# A nanobody against a tryptophan-bearing site on a DUF2288 protein

A tryptophan on one of the target's strands was the most distinctive residue of this site. Around its broad ring lay aliphatic side chains, a stretch of helix and a patch of acidic residues. The target was a DUF2288 domain-containing protein from Hahellaceae, and the binder was a nanobody of 114 residues. Every structure and binding effect described here was computed, and none was measured.

Target sequence: MTSDTQAHLAKLLEQTALIHWDELQVHFARGALIRVADNVDLVETALSIVKNDTAAVKGLQALKQLDAPNDDDARAWADQNPEFWALVIAPWVLIQGPIPPKE

Starting nanobody: QVQLQESGGGLVQAGGSLRLSCAASGSTGNIRYMGWYRQAPGKQREFVAISSRTYDYLAGSVKGRFTISRDNAKNTVYLQMNSLEPEDTAVYYCNVRSGGGEYWGQGTQVTVSA

Predicted structure:
């Protein structure tokens, strides 16, 4: 992995934040949420999208590692208002989670 | 829930070296990123280094002098600090990001004397 790629990944990581569902549901409503599987690196996924790496993105889709939340998810999360790791890659918002509630 | 224990700080002469360690315990199976930030008195906390499963990155101000490494079997991240300068004096904080949230260590003092 090159020095420039590492710097780009670090910058994307710095832009990643914990965001509650109530701030994300507007993006759900406009169809902009991409849910990244918990076993996949969120920031590396974001980089693949930013760099238009179509093969990498298609590979993740084929493995069901990227999907969109459905209406059942949105209903459950509206009730619980959980946090997600979130990263904006316009026009998309990538999310990973939800984060389990703290004790 | 993740608990962090930092060690390795102290007082060192300029030009010297220190190695910081941060061991994570508890619900560690979903740790994604481990890293280091530092804060000098009266200043904002600044990024020092981060290690993921696939990449490492160090801030420009410490590149070439510091290295970061990770022992995944022990859930421990290390910061090797060489060629220390008085400007490196700060409290160093371990940071962990996981599927369970974000966690910070209590901080360990590093003091570099001229």
């Amino acid at each position: 992995m090159t020095s420039d790629t590492q710097a780009h990944l670090a910058k994307l990581l710095e832009q990643t934040a914990l965001i509650h569902w109530d701030e994300l549901q507007v993006h759900f409503a406009r169809g902009a949420l991409i849910r990244v599987a918990d076993n996949v690196d969120l920031v590396e996924t974001a980089l693949s999208i930013v760099k238009n790496d179509t093969a990498a993105v298609k590979g993740l889709q084929a493995l069901k590692q990227l999907d969109a939340p459905n209406d059942d998810d949105a209903r459950a999360w509206a009730d619980q208002n959980p946090e997600f790791w979130a990263l904006v890659i316009a026009p998309w918002v990538l999310i990973q989670g939800p984060i389990p509630p703290k004790e | 829930q993740v608990q962090l224990q930092e060690s390795g700080g102290g007082l060192v002469q300029a030009g010297g070296s220190l190695r910081l360690s941060c061991a994570a315990s508890g619900s560690t199976g979903n740790i994604r990123y481990m890293g280091w930030y530092r804060q000098a008195p009266g200043k904002q906390r600044e990024f020092v280094a981060i290690s993921s499963r696939t990449y490492d990155y160090l801030a420009g101000s410490v590149k070439g002098r510091f290295t970061i490494s990770r022992d995944n079997a022990k859930n421990t991240v290390y910061l090797q600090m060489n060629s220390l300068e008085p400007e490196d004096t700060a409290v160093y904080y371990c940071n962990v990001r996981s599927g369970g949230g974000e966690y910070w260590g209590q901080g360990t003092q590093v003091t570099v004397s001229a």

Residues are numbered sequentially along each chain, without an antibody numbering scheme. In the starting model, the binder's CDR3 loop met target Trp85 through Ser98, Glu102 and Arg97, which also reached target Leu13. In CDR1, Arg32 and Tyr33 faced target Asp38 and Asp41, respectively. CDR2 lay along the target's N-terminal helix and extended to its Glu44. Each variant was made from the best design so far, called the working design, and compared with it.

## The loops around Trp85 and the N-terminal helix

With serine 98 mutated to methionine, the nanobody was predicted to bind far less readily. Ser98, in CDR3, had formed a backbone hydrogen bond with target Trp85, and with methionine there the complex could not be modelled reliably. Methionine has the same backbone groups, so its longer side chain may have disturbed the loop shape that presented them.

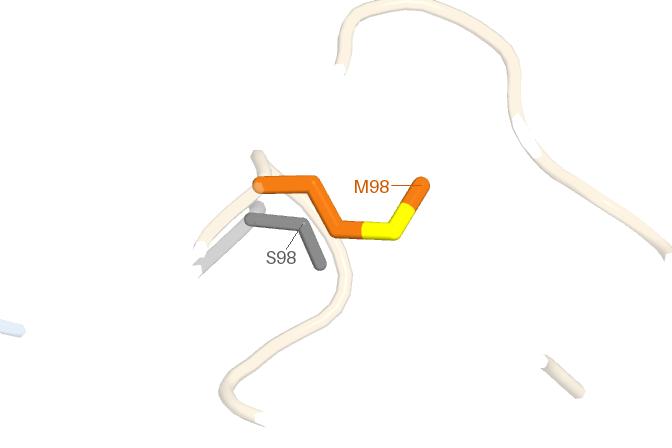
Serine 98 to methionine, with no target residue near enough to be drawn; close-ups show the old side chain in gray, the new one in orange and target residues in blue. These views use one predicted model apiece and draw its polar contacts as dashes; the text goes by what most predictions agree on, which may be fewer bonds.

The next variant combined asparagine 30 to aspartate, tyrosine 57 to arginine and glycine 100 to aspartate. Its predicted binding was, in short, far worse. Tyr57 of CDR2 had rested on target Gln6, Ala7 and Ala10, while Asn30 had grazed target Asp38 and Gly100 had skirted target Ile99 and Pro100. No dependable arrangement emerged afterward. An acid near Asp38 could be repelled, and charges suit nonpolar patches poorly, but no single mutation could be blamed.

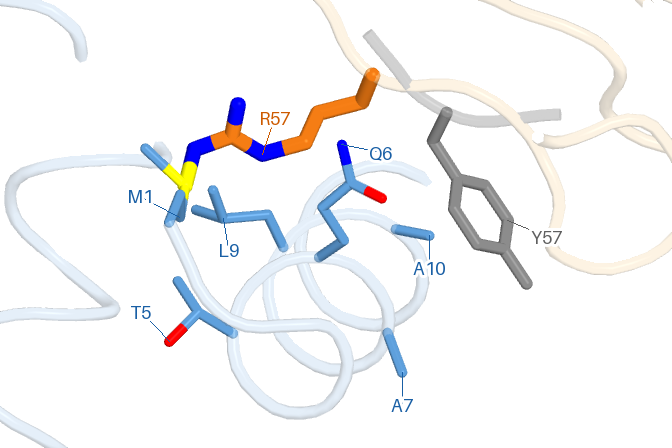
Tyrosine 57 to arginine, with target Met1, Thr5, Gln6, Ala7, Leu9 and Ala10.

Carrying tyrosine 33 to glutamine, tyrosine 57 to leucine and glycine 101 to lysine, the binder was expected to interact far more weakly than the working design. Tyr33 had lain against target Leu13 and Asp41 and hydrogen-bonded to the latter, and Gly101 had sat at the fringe of target Trp85 and Ile99. The variant's placement was uncertain. Glutamine can donate a hydrogen bond but lacks a ring to cover a leucine, which was one possible cost among the three changes.

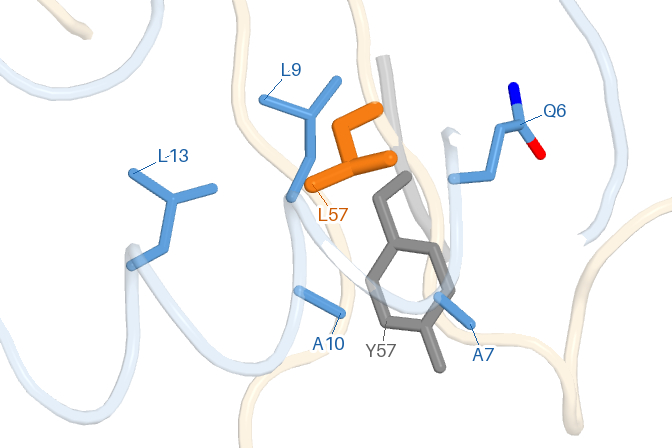
Tyrosine 57 to leucine, with target Gln6, Ala7, Leu9, Ala10 and Leu13.

For tyrosine 57 to leucine together with arginine 97 to phenylalanine and glycine 99 to phenylalanine, the computed effect on binding was strongly unfavorable. Arg97 had hydrogen-bonded to the backbone of target Leu13 and leaned against both Leu13 and Trp85, whereas Gly99 had only brushed target Ile99 and Pro100. No trustworthy complex resulted. Because leucine 57 again came with changes in CDR3, its own effect remained unknown.

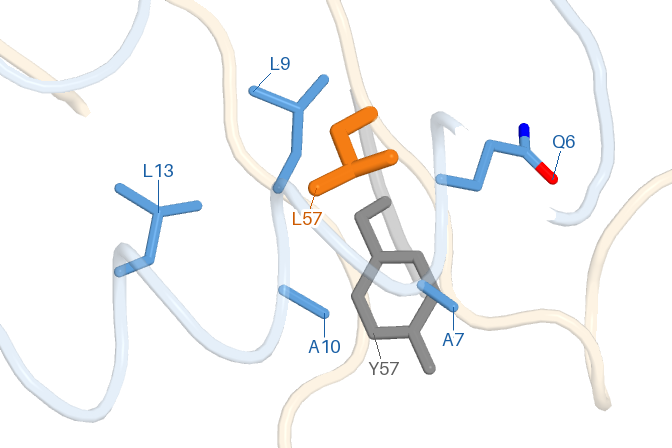
Tyrosine 57 to leucine in this second combination, with target Gln6, Ala7, Leu9, Ala10 and Leu13.

Glycine 99 to histidine, made alone, compromised the predicted affinity. The glycine's light contact with target Ile99 and Pro100 gave way to a binding mode that could not be settled. So small a contact hardly explained the decline. Glycine permits backbone angles that other residues resist, and the loop may have needed that freedom or lacked room for a ring.

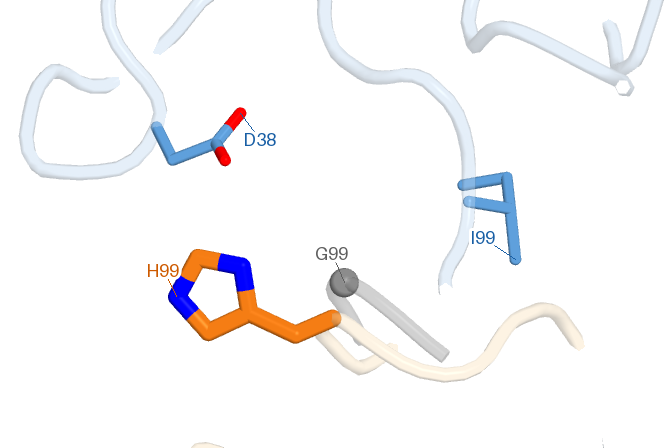
Glycine 99 to histidine, with target Asp38 and Ile99.

## CDR1 and the neighborhood of Asp38

With asparagine 30 mutated to serine, the nanobody was predicted to bind about as readily as before. The asparagine had made glancing contact with target Asp38, and the shorter serine made no lasting contact at all. This edge of CDR1 apparently contributed little, and the mutation was not kept.

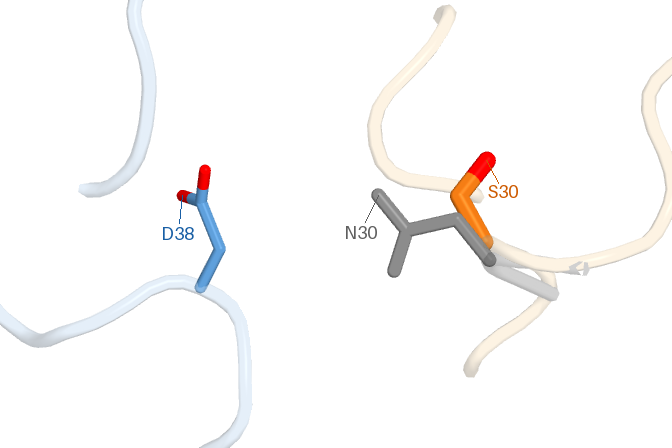
Asparagine 30 to serine, with target Asp38.

Arginine 32 to lysine, isoleucine 50 to threonine and glycine 101 to leucine were tried together, and the modelled result was much worse. Arg32 had formed a salt bridge with target Asp38, hydrogen-bonded to its backbone, and both touched and hydrogen-bonded to target Gln96. Ile50 of CDR2 had covered target Leu13. The variant could not be positioned with confidence. Lysine keeps the charge but lacks arginine's flat array of donors, and threonine offers less nonpolar surface than isoleucine. Either loss, or the added bulk at 101, might have been responsible.

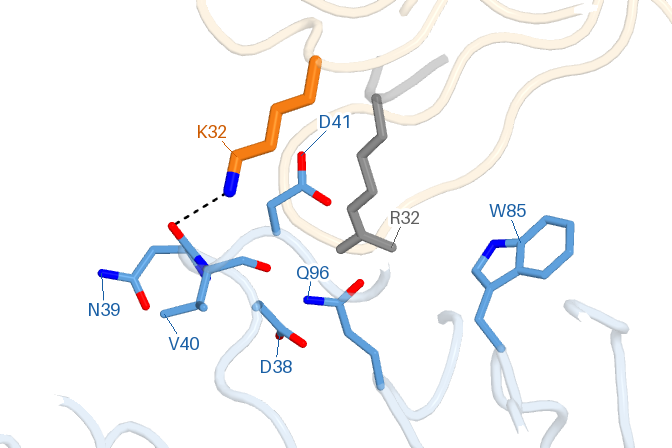
Arginine 32 to lysine, with target Asp38, Asn39, Val40, Asp41, Trp85 and Gln96.

## CDR2 along the helix, and the rim at Pro100

Carrying tyrosine 57 to isoleucine alone, the binder formed a predicted interaction far stronger than that of the working design. The tyrosine had spread over target Gln6, Ala7 and Ala10, whereas the isoleucine settled against Leu9 and Ala10. Elsewhere, binder Tyr55 gained contact and a hydrogen bond with target Asp41, and framework Lys63 gained a hydrogen bond to target Gln6. Binder Arg32 lost its hydrogen bond to Gln96, and Arg97 its nonpolar contact with Leu13.

A compact, branched hydrocarbon probably fitted this leucine and alanine surface better than a long aromatic side chain, letting CDR2 seat differently. This variant became the working design.

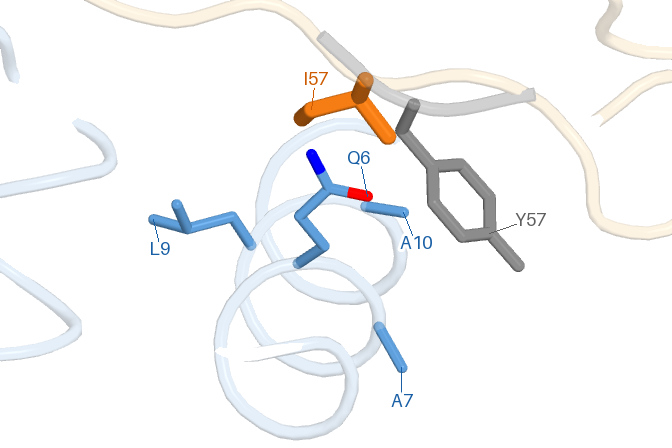
Tyrosine 57 to isoleucine, with target Gln6, Ala7, Leu9 and Ala10.

The computed effect of glycine 29 to serine, leucine 58 to isoleucine and glycine 100 to tyrosine was favorable. Position 29 stayed clear of the target, Ile58 came within grazing distance of target Gln6, and Tyr100 lay against target Pro100, which the glycine had scarcely reached. Binder Arg32 regained its hydrogen bond to Gln96 and Arg97 its contact with Leu13, while Asn30 lost a hydrogen bond to the backbone of target Asp38.

Aromatic rings pair well with proline, making Tyr100 a plausible contributor, although no variant isolated it. All three mutations joined Ile57 in the working design.

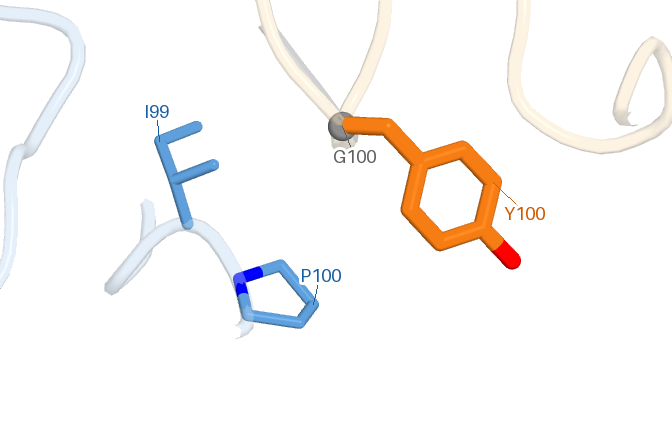
Glycine 100 to tyrosine, with target Ile99 and Pro100.

## The surface around Asp41

Tyrosine 55 to glutamine sharply reduced the predicted affinity. The tyrosine had touched target Met1, Leu9, Asp41 and Glu44 while hydrogen-bonding to Asp41. The glutamine offered only a hydrogen bond to Glu44. Binder Thr54 also gained a bond to Glu44 and Phe47 met target Ala10, but Ile57 lost a contact it had by then made with Gln6. The new polar contacts apparently could not replace a ring that spanned the nonpolar and acidic parts of the site.

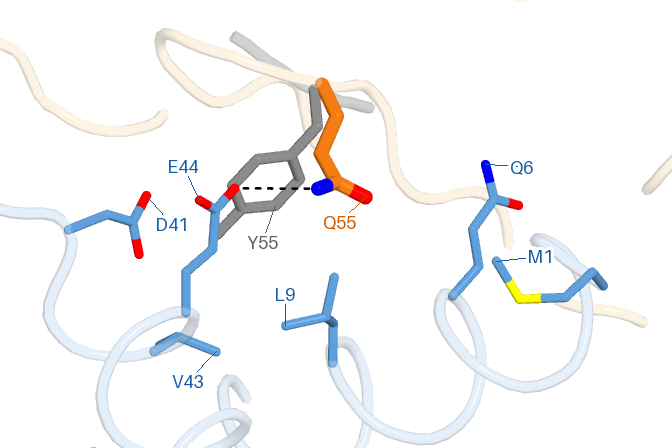
Tyrosine 55 to glutamine, with target Met1, Gln6, Leu9, Asp41, Val43 and Glu44.

With tyrosine 55 mutated to glycine, the nanobody was expected to bind far less readily. The ring and its hydroxyl were both gone, and the model gave no clear binding mode. Taken with the glutamine variant, this suggested that the position needed tyrosine's breadth, probably along with its bond to target Asp41.

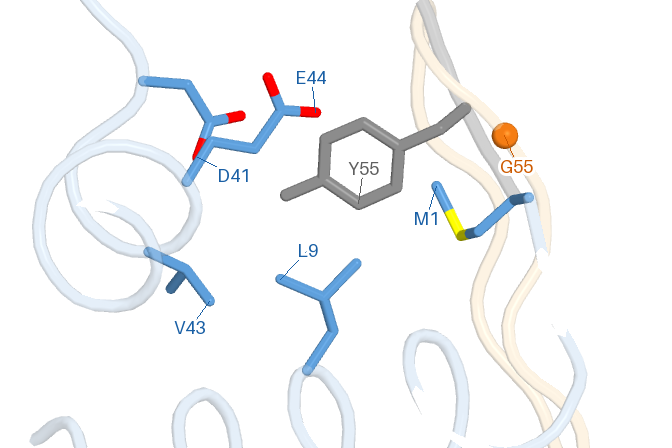
Tyrosine 55 to glycine, with target Met1, Leu9, Asp41, Val43 and Glu44.

For arginine 32 to tyrosine, aspartate 56 to leucine and glycine 101 to phenylalanine, the predicted outcome was far worse. Arg32 had linked target Asp38 and Gln96, the backbone of Asp56 had hydrogen-bonded to target Gln6, and Gly101 had lain just within reach of target Leu18, Trp85 and Ile99. No reliable complex was obtained. Tyrosine cannot form a salt bridge, but position 101 had also been enlarged, so the cause stayed ambiguous.

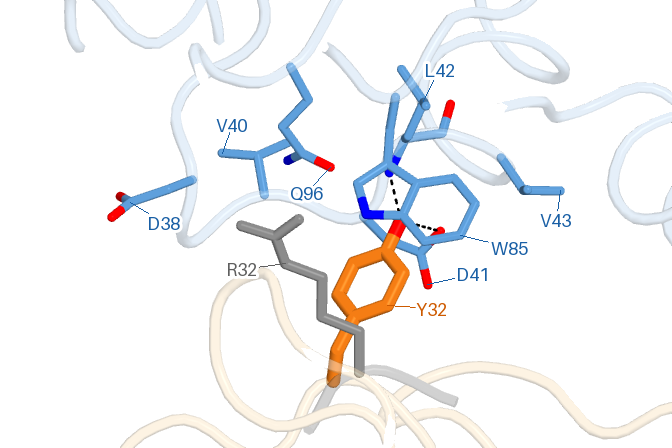
Arginine 32 to tyrosine, with target Asp38, Val40, Asp41, Leu42, Val43, Trp85 and Gln96.

## Between Leu13 and Trp85

Carrying isoleucine 57 to threonine, arginine 97 to lysine and serine 98 to glycine, the binder made a weaker modelled interaction than the working design. Thr57 kept the contacts with target Leu9 and Ala10 but not Gln6. Lys97 still lay against target Trp85, yet neither touched Leu13 nor bonded to its backbone. Gly98 preserved the backbone hydrogen bond to Trp85. New contacts from binder Phe47 to target Glu14 and from Thr54 to Glu44 did not compensate. The lost link to Leu13 and the more polar residue at 57 were both plausible costs.

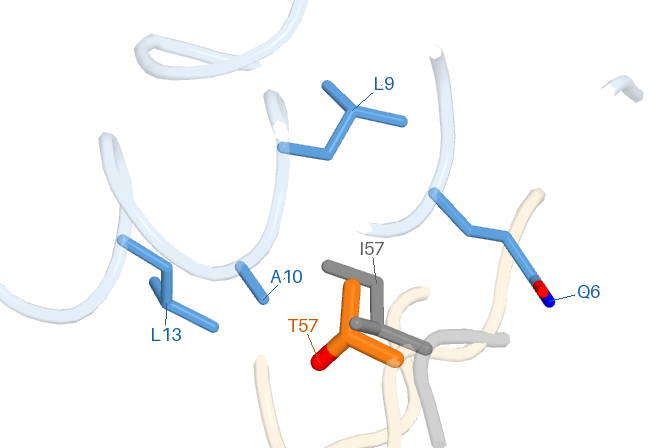
Isoleucine 57 to threonine, with target Gln6, Leu9, Ala10 and Leu13.

The computed effect of glycine 101 to isoleucine was strongly unfavorable. Where the glycine had lightly touched target Leu18, Trp85 and Ile99, the isoleucine left the complex unresolved. Those nonpolar neighbors might have suited it chemically, so the likelier problem was space or loop geometry. That reading also fitted the earlier variants containing lysine, leucine or phenylalanine here.

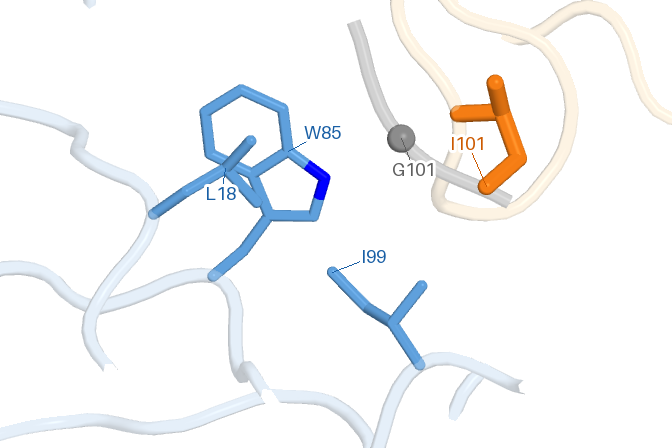
Glycine 101 to isoleucine, with target Leu18, Trp85 and Ile99.

Serine 98 to arginine severely compromised the predicted affinity. The serine's backbone had bonded to target Trp85, and with arginine no convincing placement was found. Methionine had fared similarly, whereas glycine had retained the bond, suggesting that this position needed to stay small.

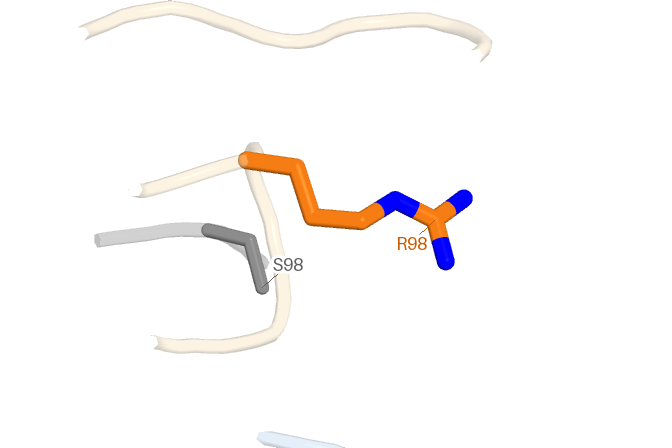
Serine 98 to arginine, with no target residue near enough to be drawn.

With arginine 97 mutated to phenylalanine, this time alone, the nanobody was predicted to bind much less readily. Arginine had bridged target Leu13 and Trp85, and the variant yielded no dependable structure. A phenyl ring could in principle lie against tryptophan, but it cannot donate a hydrogen bond to the Leu13 backbone. Lysine had also failed to make that bond, so arginine's reach and donor geometry probably both mattered.

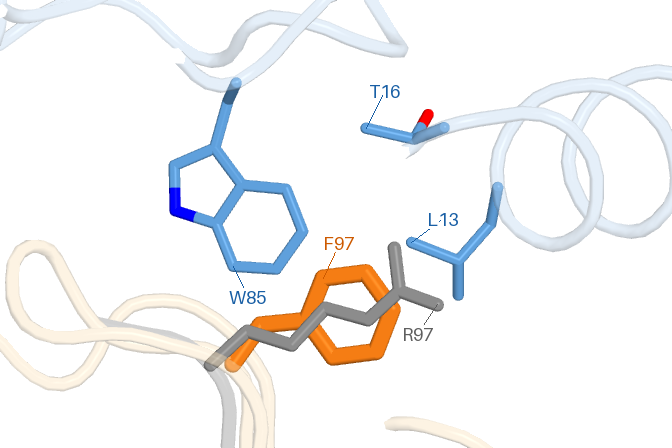
Arginine 97 to phenylalanine, with target Leu13, Thr16 and Trp85.

## The assembled interface

The best design overall carried glycine 29 to serine, tyrosine 57 to isoleucine, leucine 58 to isoleucine and glycine 100 to tyrosine. It was predicted to bind far better than the starting nanobody, and its interface was modelled with confidence.

Final nanobody: QVQLQESGGGLVQAGGSLRLSCAASGSTSNIRYMGWYRQAPGKQREFVAISSRTYDIIAGSVKGRFTISRDNAKNTVYLQMNSLEPEDTAVYYCNVRSGYGEYWGQGTQVTVSA

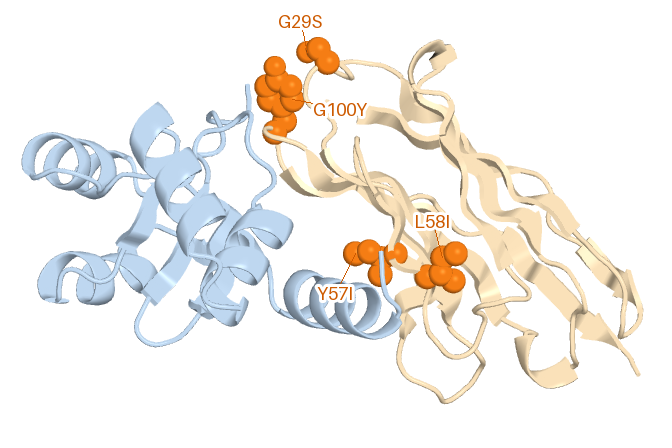
The whole final complex, with the target in pale blue, the binder in pale orange and the side chains that differ from the start as orange spheres.

The predictions favored a compact, branched nonpolar side chain, isoleucine, at binder position 57, against target Leu9 and Ala10. They also favored tyrosine at 55, spanning target Leu9 and Asp41, and arginine at 97, joining target Leu13 to Trp85. Binder Arg32 at target Asp38 and Gln96, Tyr33 at Asp41 and Leu13, and Ile50 at Leu13 seemed worth retaining, and an aromatic ring at 100 appeared to suit target Pro100, though these positions were changed only in combinations.

The predictions weighed against removing the ring at 55, replacing the arginine at 97 with phenylalanine, putting long side chains at 98, or adding bulk at glycines 99 and 101. Near Trp85, they favored keeping those CDR3 residues small, even where the target's nonpolar surface seemed to invite something larger.